# Nanobody variants against a RidA family protein

The target is a RidA family protein from Pseudoalteromonas prydzensis.

Target sequence: MSGITSEETTFEKQIDDIYSTIKKILADYNVGTDAIVKEVIFTTDIEKLKAFIPTRKAHFSDKYPSSSWVEVKRLWSKSHLLEVEVVVVLP

Starting nanobody, numbered sequentially along the chain: QVQLQESGGGLVQPGGSLRLSCAASGSISVFDAVGWYRQAPGKQRELVAAITMDDRLVYADSVKGRFTISRDNAKNTVYLQMNSLKPEDTAVYYCTATSTSRGVSYWGQGTQVTVSS

Predicted starting complex, target first:
């Protein structure tokens, strides 16, 4: 799955928008977030990502994928504060 | 296991001030982030303010300039000074502490803040 970004105006809203988009894509394959086995998060501000961990975790059940977080100078668009890439295992 | 207990909520008029406290049963200096989330009726829970392990302060845009987060590591306590309160600040305020290495977030039971004329 290609990296998912958001045009929302705040870091928190971008998190919620990105994971909502991921969940919609997963639903098209009749799977939930439990099908995600690996996640990579690229962000322009890793300290903010730490502050918003509870916001991110609300999108998952009790099972969380392996996740790697990388701070980058910038993403493709200056409006993008984070980008999430996932690997999914389908039945 | 760390327990978090909020205090200081209540009813206040618009433009008023409140100070929230969060007492932790253990060290708060070991967490990657400690802070405050809030949830208004019918709304999603949102970050209000946080302090990261490196002392970086993070605020929601809606509270910048009005709210100040601080902590006292010796007392294992996190504070939120709320000034210039508005009706839209009405919510249950939750203290949180998060460790990324352990994948855990601890939550208090919440304290009600009501801003009403």
């Amino acid at each position: 799955m290609s990296g998912i970004t958001s045009e929302e105006t705040t870091f928190e809203k971008q998190i919620d928008d990105i994971y909502s988009t991921i969940k919609k894509i997963l639903a098209d394959y009749n799977v939930g977030t439990d099908a995600i086995v690996k996640e990579v998060i690229f962000t322009t501000d890793i300290e903010k990502l730490k502050a918003f961990i509870p916001t991110r975790k609300a999108h998952f059940s009790d099972k969380y994928p392996s996740s790697s977080w990388v701070e980058v100078k910038r993403l493709w668009s200056k409006s993008h504060l984070l980008e999430v890439e996932v690997v999914v295992v389908l039945p | 296991q760390v327990q978090l207990q909020e205090s200081g909520g209540g009813l206040v008029q618009p433009g008023g001030s409140l100070r929230l406290s969060c007492a932790a049963s253990g060290s708060i200096s070991v967490f990657d982030a400690v802070g405050w989330y809030r949830q208004a009726p019918g709304k999603q829970r949102e970050l209000v303010a946080a302090i990261t392990m490196d002392d970086r302060l993070v605020y929601a845009d809606s509270v910048k300039g009005r709210f100040t987060i601080s902590r006292d590591n010796a007392k294992n306590t996190v504070y939120l000074q709320m000034n210039s309160l508005k009706p839209e600040d009405t919510a249950v305020y939750y203290c949180t502490a998060t460790s990324t290495s352990r994948g855990v977030s601890y939550w208090g039971q919440g304290t009600q803040v009501t801003v009403s004329s």

None of these binders has been made or assayed, so every structure and outcome is a prediction.

## R56E

Problem: With the starting nanobody as the template, what does R56E in CDR2 do?

Solution: Computed binding goes down. The binder's Arg56 forms a salt bridge with target Asp45 and rests against target Glu47. Glutamate probably repels both acids, although the variant cannot be placed reliably enough to show this.

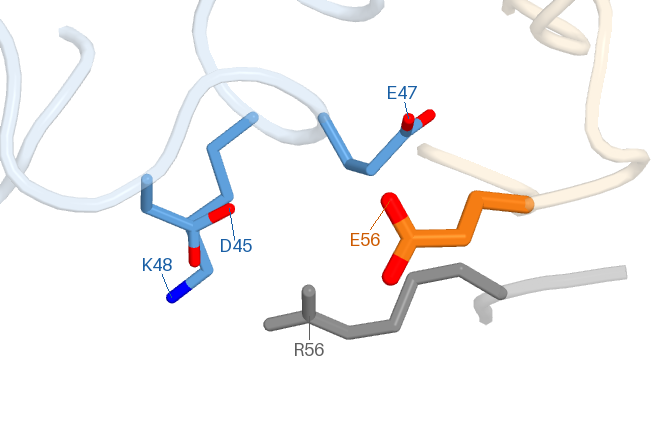
R56E beside target Asp45, Glu47 and Lys48, with the old side chain gray, the new one orange and target residues blue. In every panel, a dashed line is a polar contact in that particular model; the text follows the consensus of the predictions, so the two can differ.

## R56F

Problem: How does an aromatic ring fare at the same position, in R56F?

Solution: It sends computed binding down. The binding geometry is again uncertain, but phenylalanine cannot form a salt bridge with target Asp45. This suggests that losing the positive charge is costly even without added repulsion.

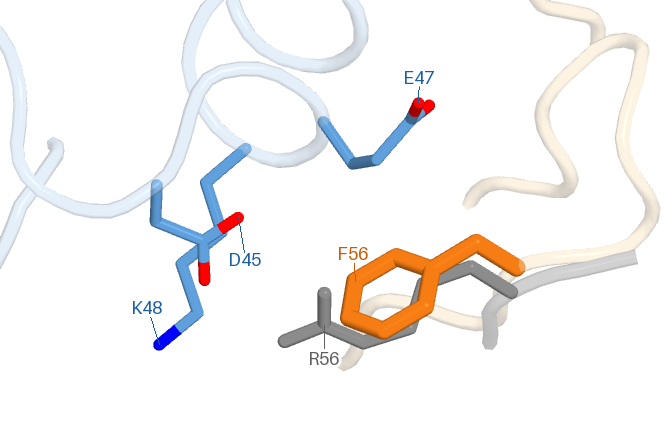
R56F with target Asp45, Glu47 and Lys48.

## T52N

Problem: What happens when T52N exchanges one polar CDR2 residue for another?

Solution: Computed binding falls. The binder's Thr52 touches target Glu47 and hydrogen-bonds to it. Asparagine may fit that spot less well, but there is no dependable model of its contacts.

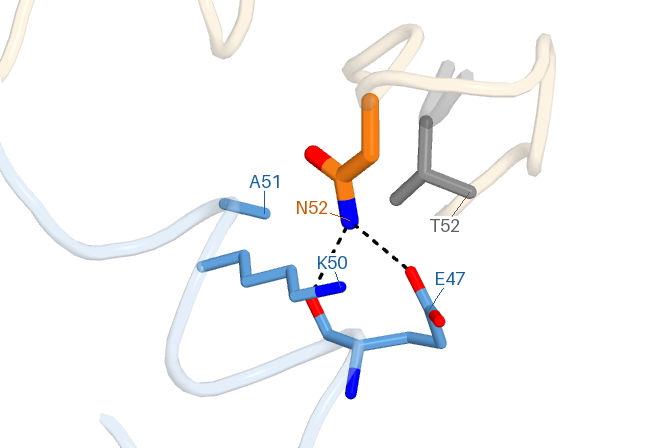
T52N near target Glu47, Lys50 and Ala51.

## T100E

Problem: T100E puts a negative charge in CDR3. What follows?

Solution: Computed binding goes up, and this variant becomes the template. Thr100 lies against target Ile53 and Trp69. Glu100 keeps the Trp69 contact, forms a salt bridge with the target's Arg56, and both touches and hydrogen-bonds to target Tyr64. Its length and charge seem to bring these partners within reach. Elsewhere, binder Asp32, Thr98 and Ser105 gain contacts with target Lys50, Pro54 and Lys57, respectively.

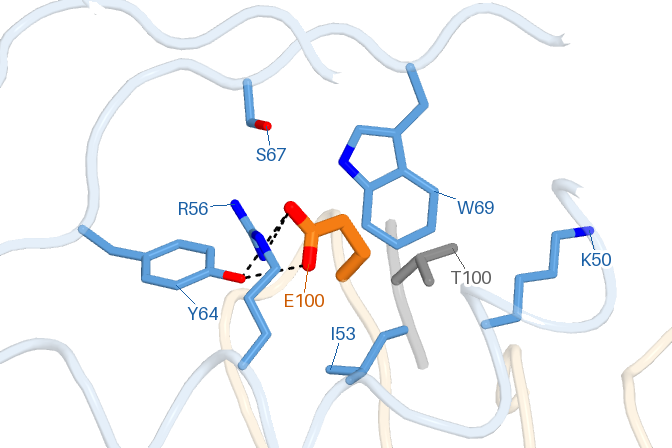
T100E among target Ile53, Arg56, Tyr64 and Trp69.

## D54N and S105V

Problem: What comes of pairing D54N in CDR2 with S105V in CDR3?

Solution: The pair raises computed binding, and both edits join the template. Binder Asp54 sits near the like charge of target Glu47, whereas neutral Asn54 touches that residue and hydrogen-bonds to it. Val105 keeps serine's contact with target Lys57 and adds target Pro54. Reduced repulsion and extra nonpolar contact are both plausible causes, and this variant cannot separate them.

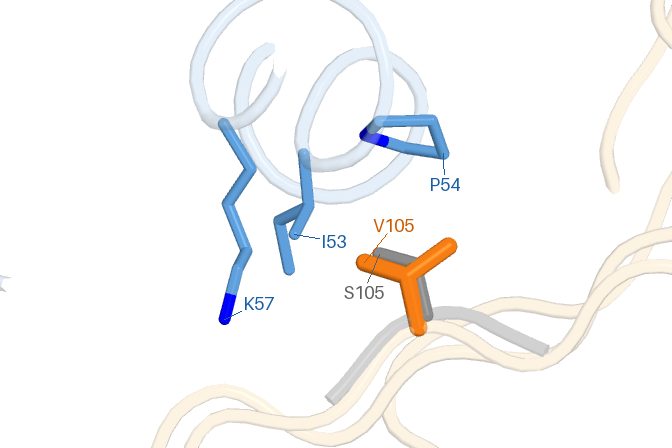
S105V with target Ile53, Pro54 and Lys57.

## G103Q

Problem: G103Q gives a CDR3 glycine a polar side chain. What is the effect?

Solution: Computed binding holds about level, so the template keeps Gly103. Glycine's backbone hydrogen-bonds to target Lys57; glutamine also bonds to that lysine and leans on target Tyr64. Meanwhile, binder Glu100 trades its Tyr64 contacts for a salt bridge with Lys57. The gains and losses may cancel.

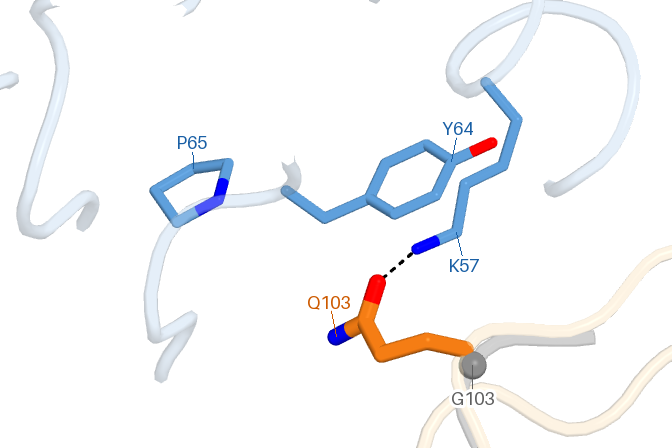
G103Q beside target Lys57, Tyr64 and Pro65.

## R56A and T96E

Problem: How does the template respond to R56A in CDR2 together with T96E in CDR3?

Solution: Its computed binding goes down. Ala56 still touches target Glu47, but the salt bridge to target Asp45 is gone. Binder position 96 only grazes target Pro54 with either side chain. The missing bridge is the likelier cause, given the other edits at 56, though T96E may contribute.

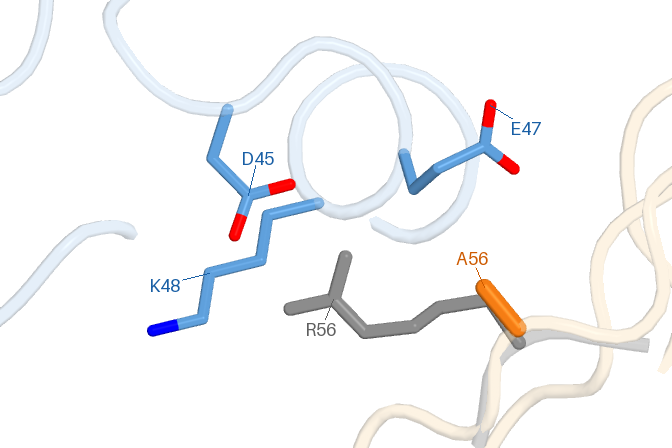
R56A near target Asp45, Glu47 and Lys48.

## V105M

Problem: What does the longer, more flexible side chain of V105M do in CDR3?

Solution: Computed binding is essentially unchanged, and Val105 stays. Methionine meets the same target residues, Pro54 and Lys57. Binder Glu100 loses its contacts with target Tyr64, and binder Gly103 its hydrogen bond to Lys57, so those interactions appear dispensable here.

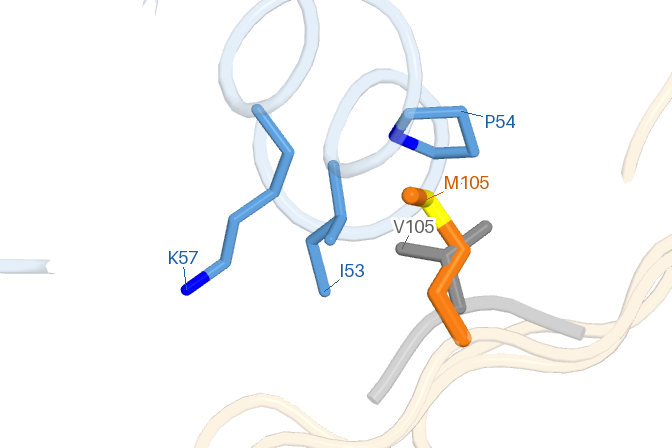
V105M with target Ile53, Pro54 and Lys57.

## T52N alongside Asn54

Problem: Now that the template carries Asn54 nearby, how does T52N fare?

Solution: Once more, computed binding drops. Asn52 hydrogen-bonds to both the side chain and the backbone of target Glu47, but binder Asn54 loses its hold on that residue. The two asparagines may compete, although the earlier T52N result suggests that threonine also simply fits better.

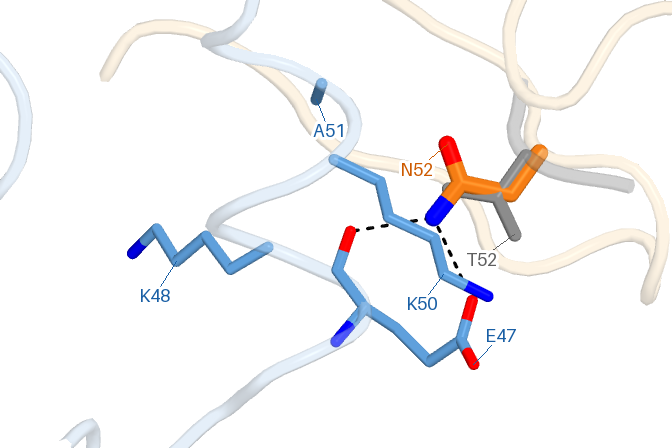
T52N among target Glu47, Lys48, Lys50 and Ala51.

## V105E

Problem: What if CDR3 takes another acid, through V105E?

Solution: The edit brings computed binding down. Glu105 keeps valine's contact with target Pro54 but loses the one with target Lys57, forming no salt bridge despite the opposite charges. Binder Gly103 also loses its backbone bond to Lys57. A nonpolar side chain seems better suited to the proline ring and the lysine's hydrocarbon stem.

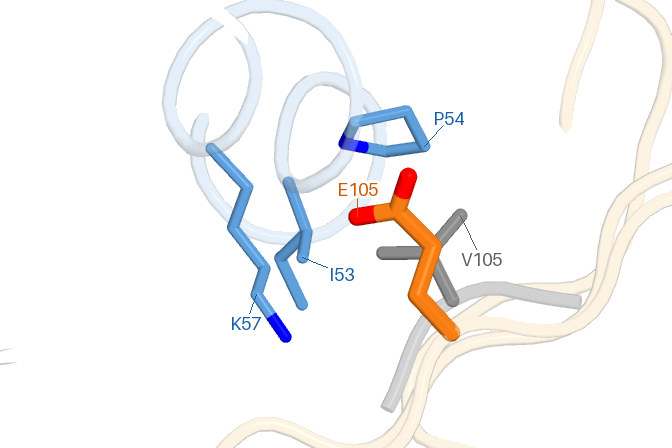
V105E beside target Ile53, Pro54 and Lys57.

## T52K

Problem: T52K adds a positive charge to CDR2. What is the result?

Solution: Computed binding goes down sharply. Lysine might be expected to pair with target Glu47, threonine's hydrogen-bond partner, but no trustworthy arrangement of the complex emerges. The long side chain may lack room, or may be repelled by target Lys50.

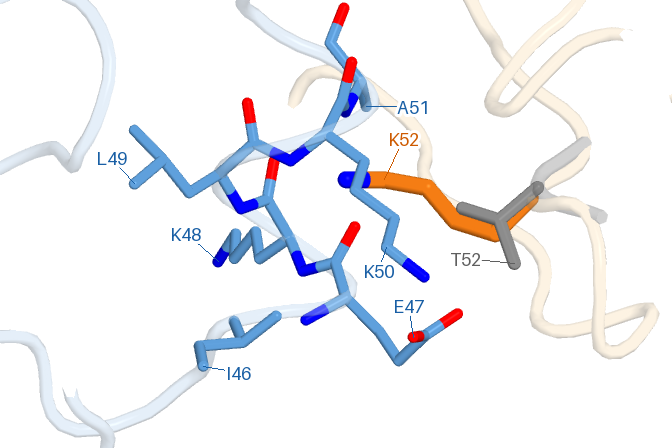
T52K overlaid on the template's pose, near target Glu47, Lys48, Lys50 and Ala51.

## V58W

Problem: How does the large ring system of V58W affect CDR2?

Solution: Computed binding falls a long way. Val58 sits against target Lys48 and Ala51, while tryptophan contacts Lys48 and target Phe52. Binder Leu47 now touches Ala51, and binder Glu46 no longer lies close to target Glu12. However, two framework hydrogen bonds vanish, from Tyr37 to the Ala51 backbone and from the Leu47 backbone to Glu12. The added bulk probably shifts the framework out of position.

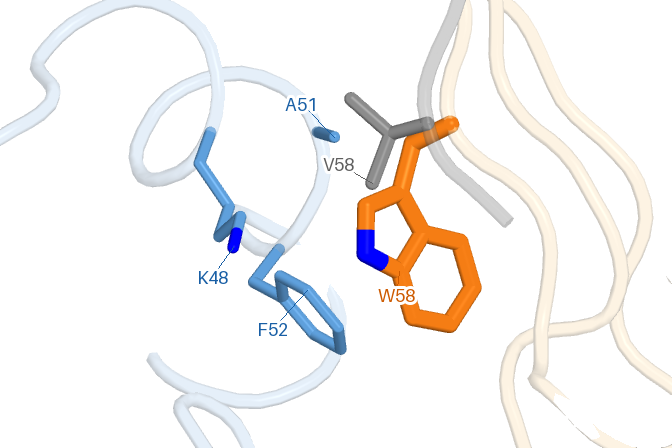
V58W with target Lys48, Ala51 and Phe52.

## E100W and V105I

Problem: E100W and V105I make CDR3 more hydrophobic. What happens?

Solution: Together they lower computed binding. Trp100 lies against target Ile53 and Trp69 but gives up glutamate's salt bridge to target Arg56 and its contacts with target Tyr64. Ile105 keeps valine's partners and adds Ile53. Losing the bridge is the more likely explanation, though neither edit is tried alone.

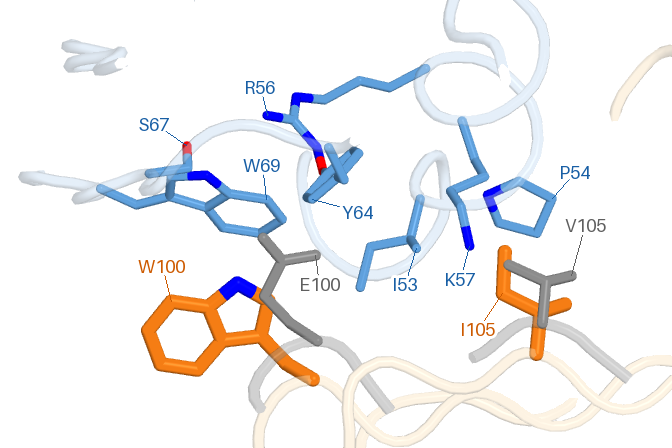
E100W and V105I among target Ile53, Pro54, Arg56, Lys57, Tyr64 and Trp69.

## D32F

Problem: In CDR1, what follows when D32F replaces an acid with a ring?

Solution: Computed binding declines. Asp32 rests on target Lys50, which phenylalanine hardly reaches. Binder Glu100 also loses its bridge to target Arg56 and its hydrogen bond to target Tyr64, while binder Asn54 stops pressing against target Glu47. The edit may alter how the neighboring loops sit.

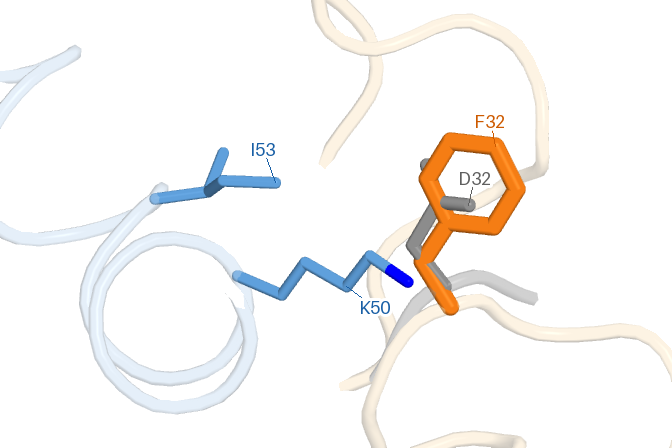
D32F near target Lys50 and Ile53.

## T98A

Problem: What does trimming a CDR3 side chain with T98A do?

Solution: Computed binding rises, and Ala98 enters the template. Like threonine, it touches target Ile53 and Pro54. Binder Asp32 gains a contact with Ile53, while binder Glu100 comes near the like charge of target Glu39. The smaller residue may permit a closer fit, but the contacts do not clearly explain the gain.

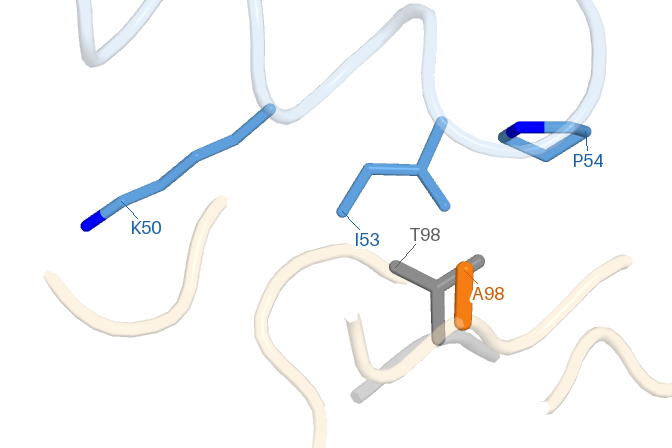
T98A beside target Lys50, Ile53 and Pro54.

## V58I

Problem: V58I adds a single carbon in CDR2. How does it compare?

Solution: Computed binding stays about the same, and the template retains Val58. Isoleucine likewise meets target Lys48 and Ala51, and binder Ala33 gains a contact with target Lys50. The site apparently tolerates slightly more bulk without rewarding it.

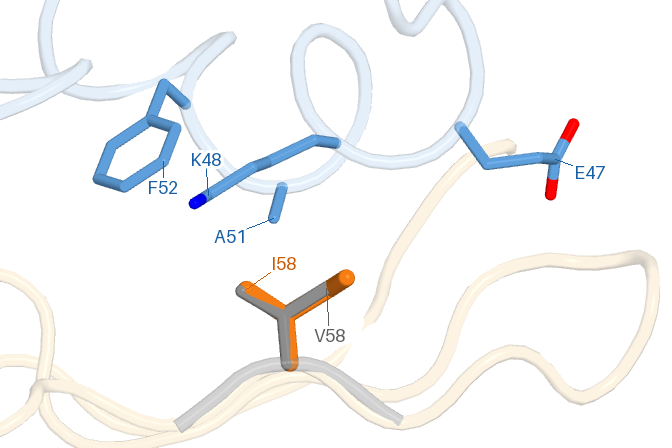
V58I with target Glu47, Lys48, Ala51 and Phe52.

## T52Y

Problem: T52Y keeps a hydroxyl in CDR2 but mounts it on a ring. What is the outcome?

Solution: Computed binding goes down steeply. In this template, Thr52 hydrogen-bonds to target Glu47 and touches target Lys50. Tyrosine spreads over target Glu47, Lys48 and Ala51 without that bond. Binder Met53 and Glu100 gain contacts, but binder Tyr37 and Asn54 lose their hydrogen bonds to Ala51 and Glu47, respectively, and binder Ala50 parts from Ala51. The ring probably crowds its neighbors away.

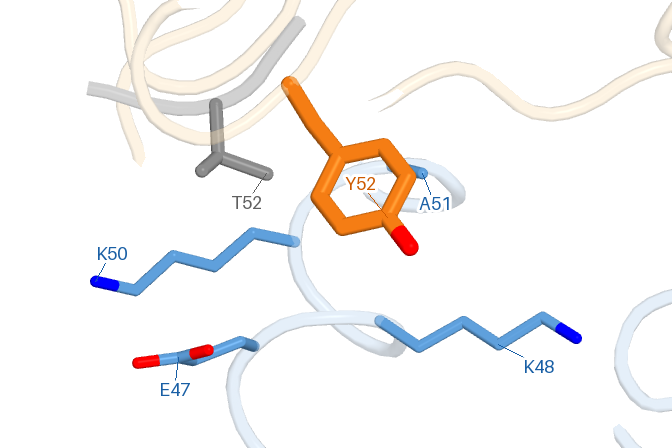
T52Y among target Glu47, Lys48, Lys50 and Ala51.

## The design with D54N, T98A, T100E and S105V

The best design carries these four edits, and its computed binding is far above that of the starting nanobody.

Final sequence: QVQLQESGGGLVQPGGSLRLSCAASGSISVFDAVGWYRQAPGKQRELVAAITMNDRLVYADSVKGRFTISRDNAKNTVYLQMNSLKPEDTAVYYCTAASESRGVVYWGQGTQVTVSS

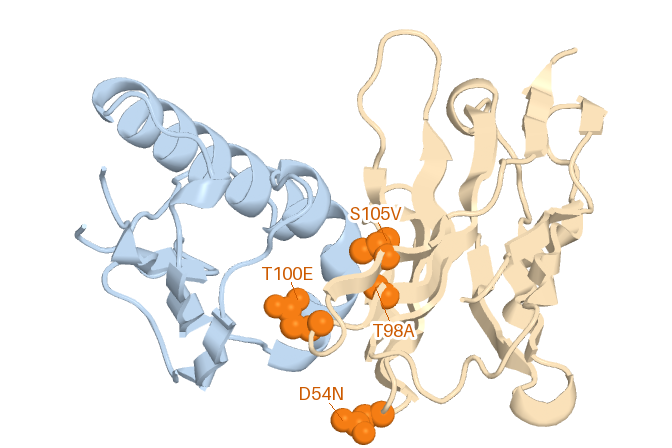
The whole final complex, with the target pale blue, the binder pale orange and the side chains that differ from the start as orange spheres.

## What this target wants from a binder

Facing the target's acidic Asp45 and Glu47, the predictions favor a CDR2 with arginine at 56 for the salt bridge and compact threonine at 52 for a hydrogen bond. Neutral asparagine at 54 also appears suitable, though its edit is only assessed together with S105V. Binder position 58 suits valine or isoleucine against target Lys48 and Ala51.

In CDR3, they favor glutamate at 100, which in the final model bridges to target Arg56 and Lys57 and rests on target Trp69. Small alanine at 98 and nonpolar valine or methionine at 105 cover the patch around target Pro54. The modelled interface also includes binder Asp32 and framework residues Tyr37, Leu47 and Trp107.

The predictions disfavor removing the binder's positive charge at 56, placing an acid at 105, and putting phenylalanine at 32 or, probably, tryptophan at 100. Above all, they disfavor large side chains at 52 and 58, where extra contact can come at the expense of existing hydrogen bonds.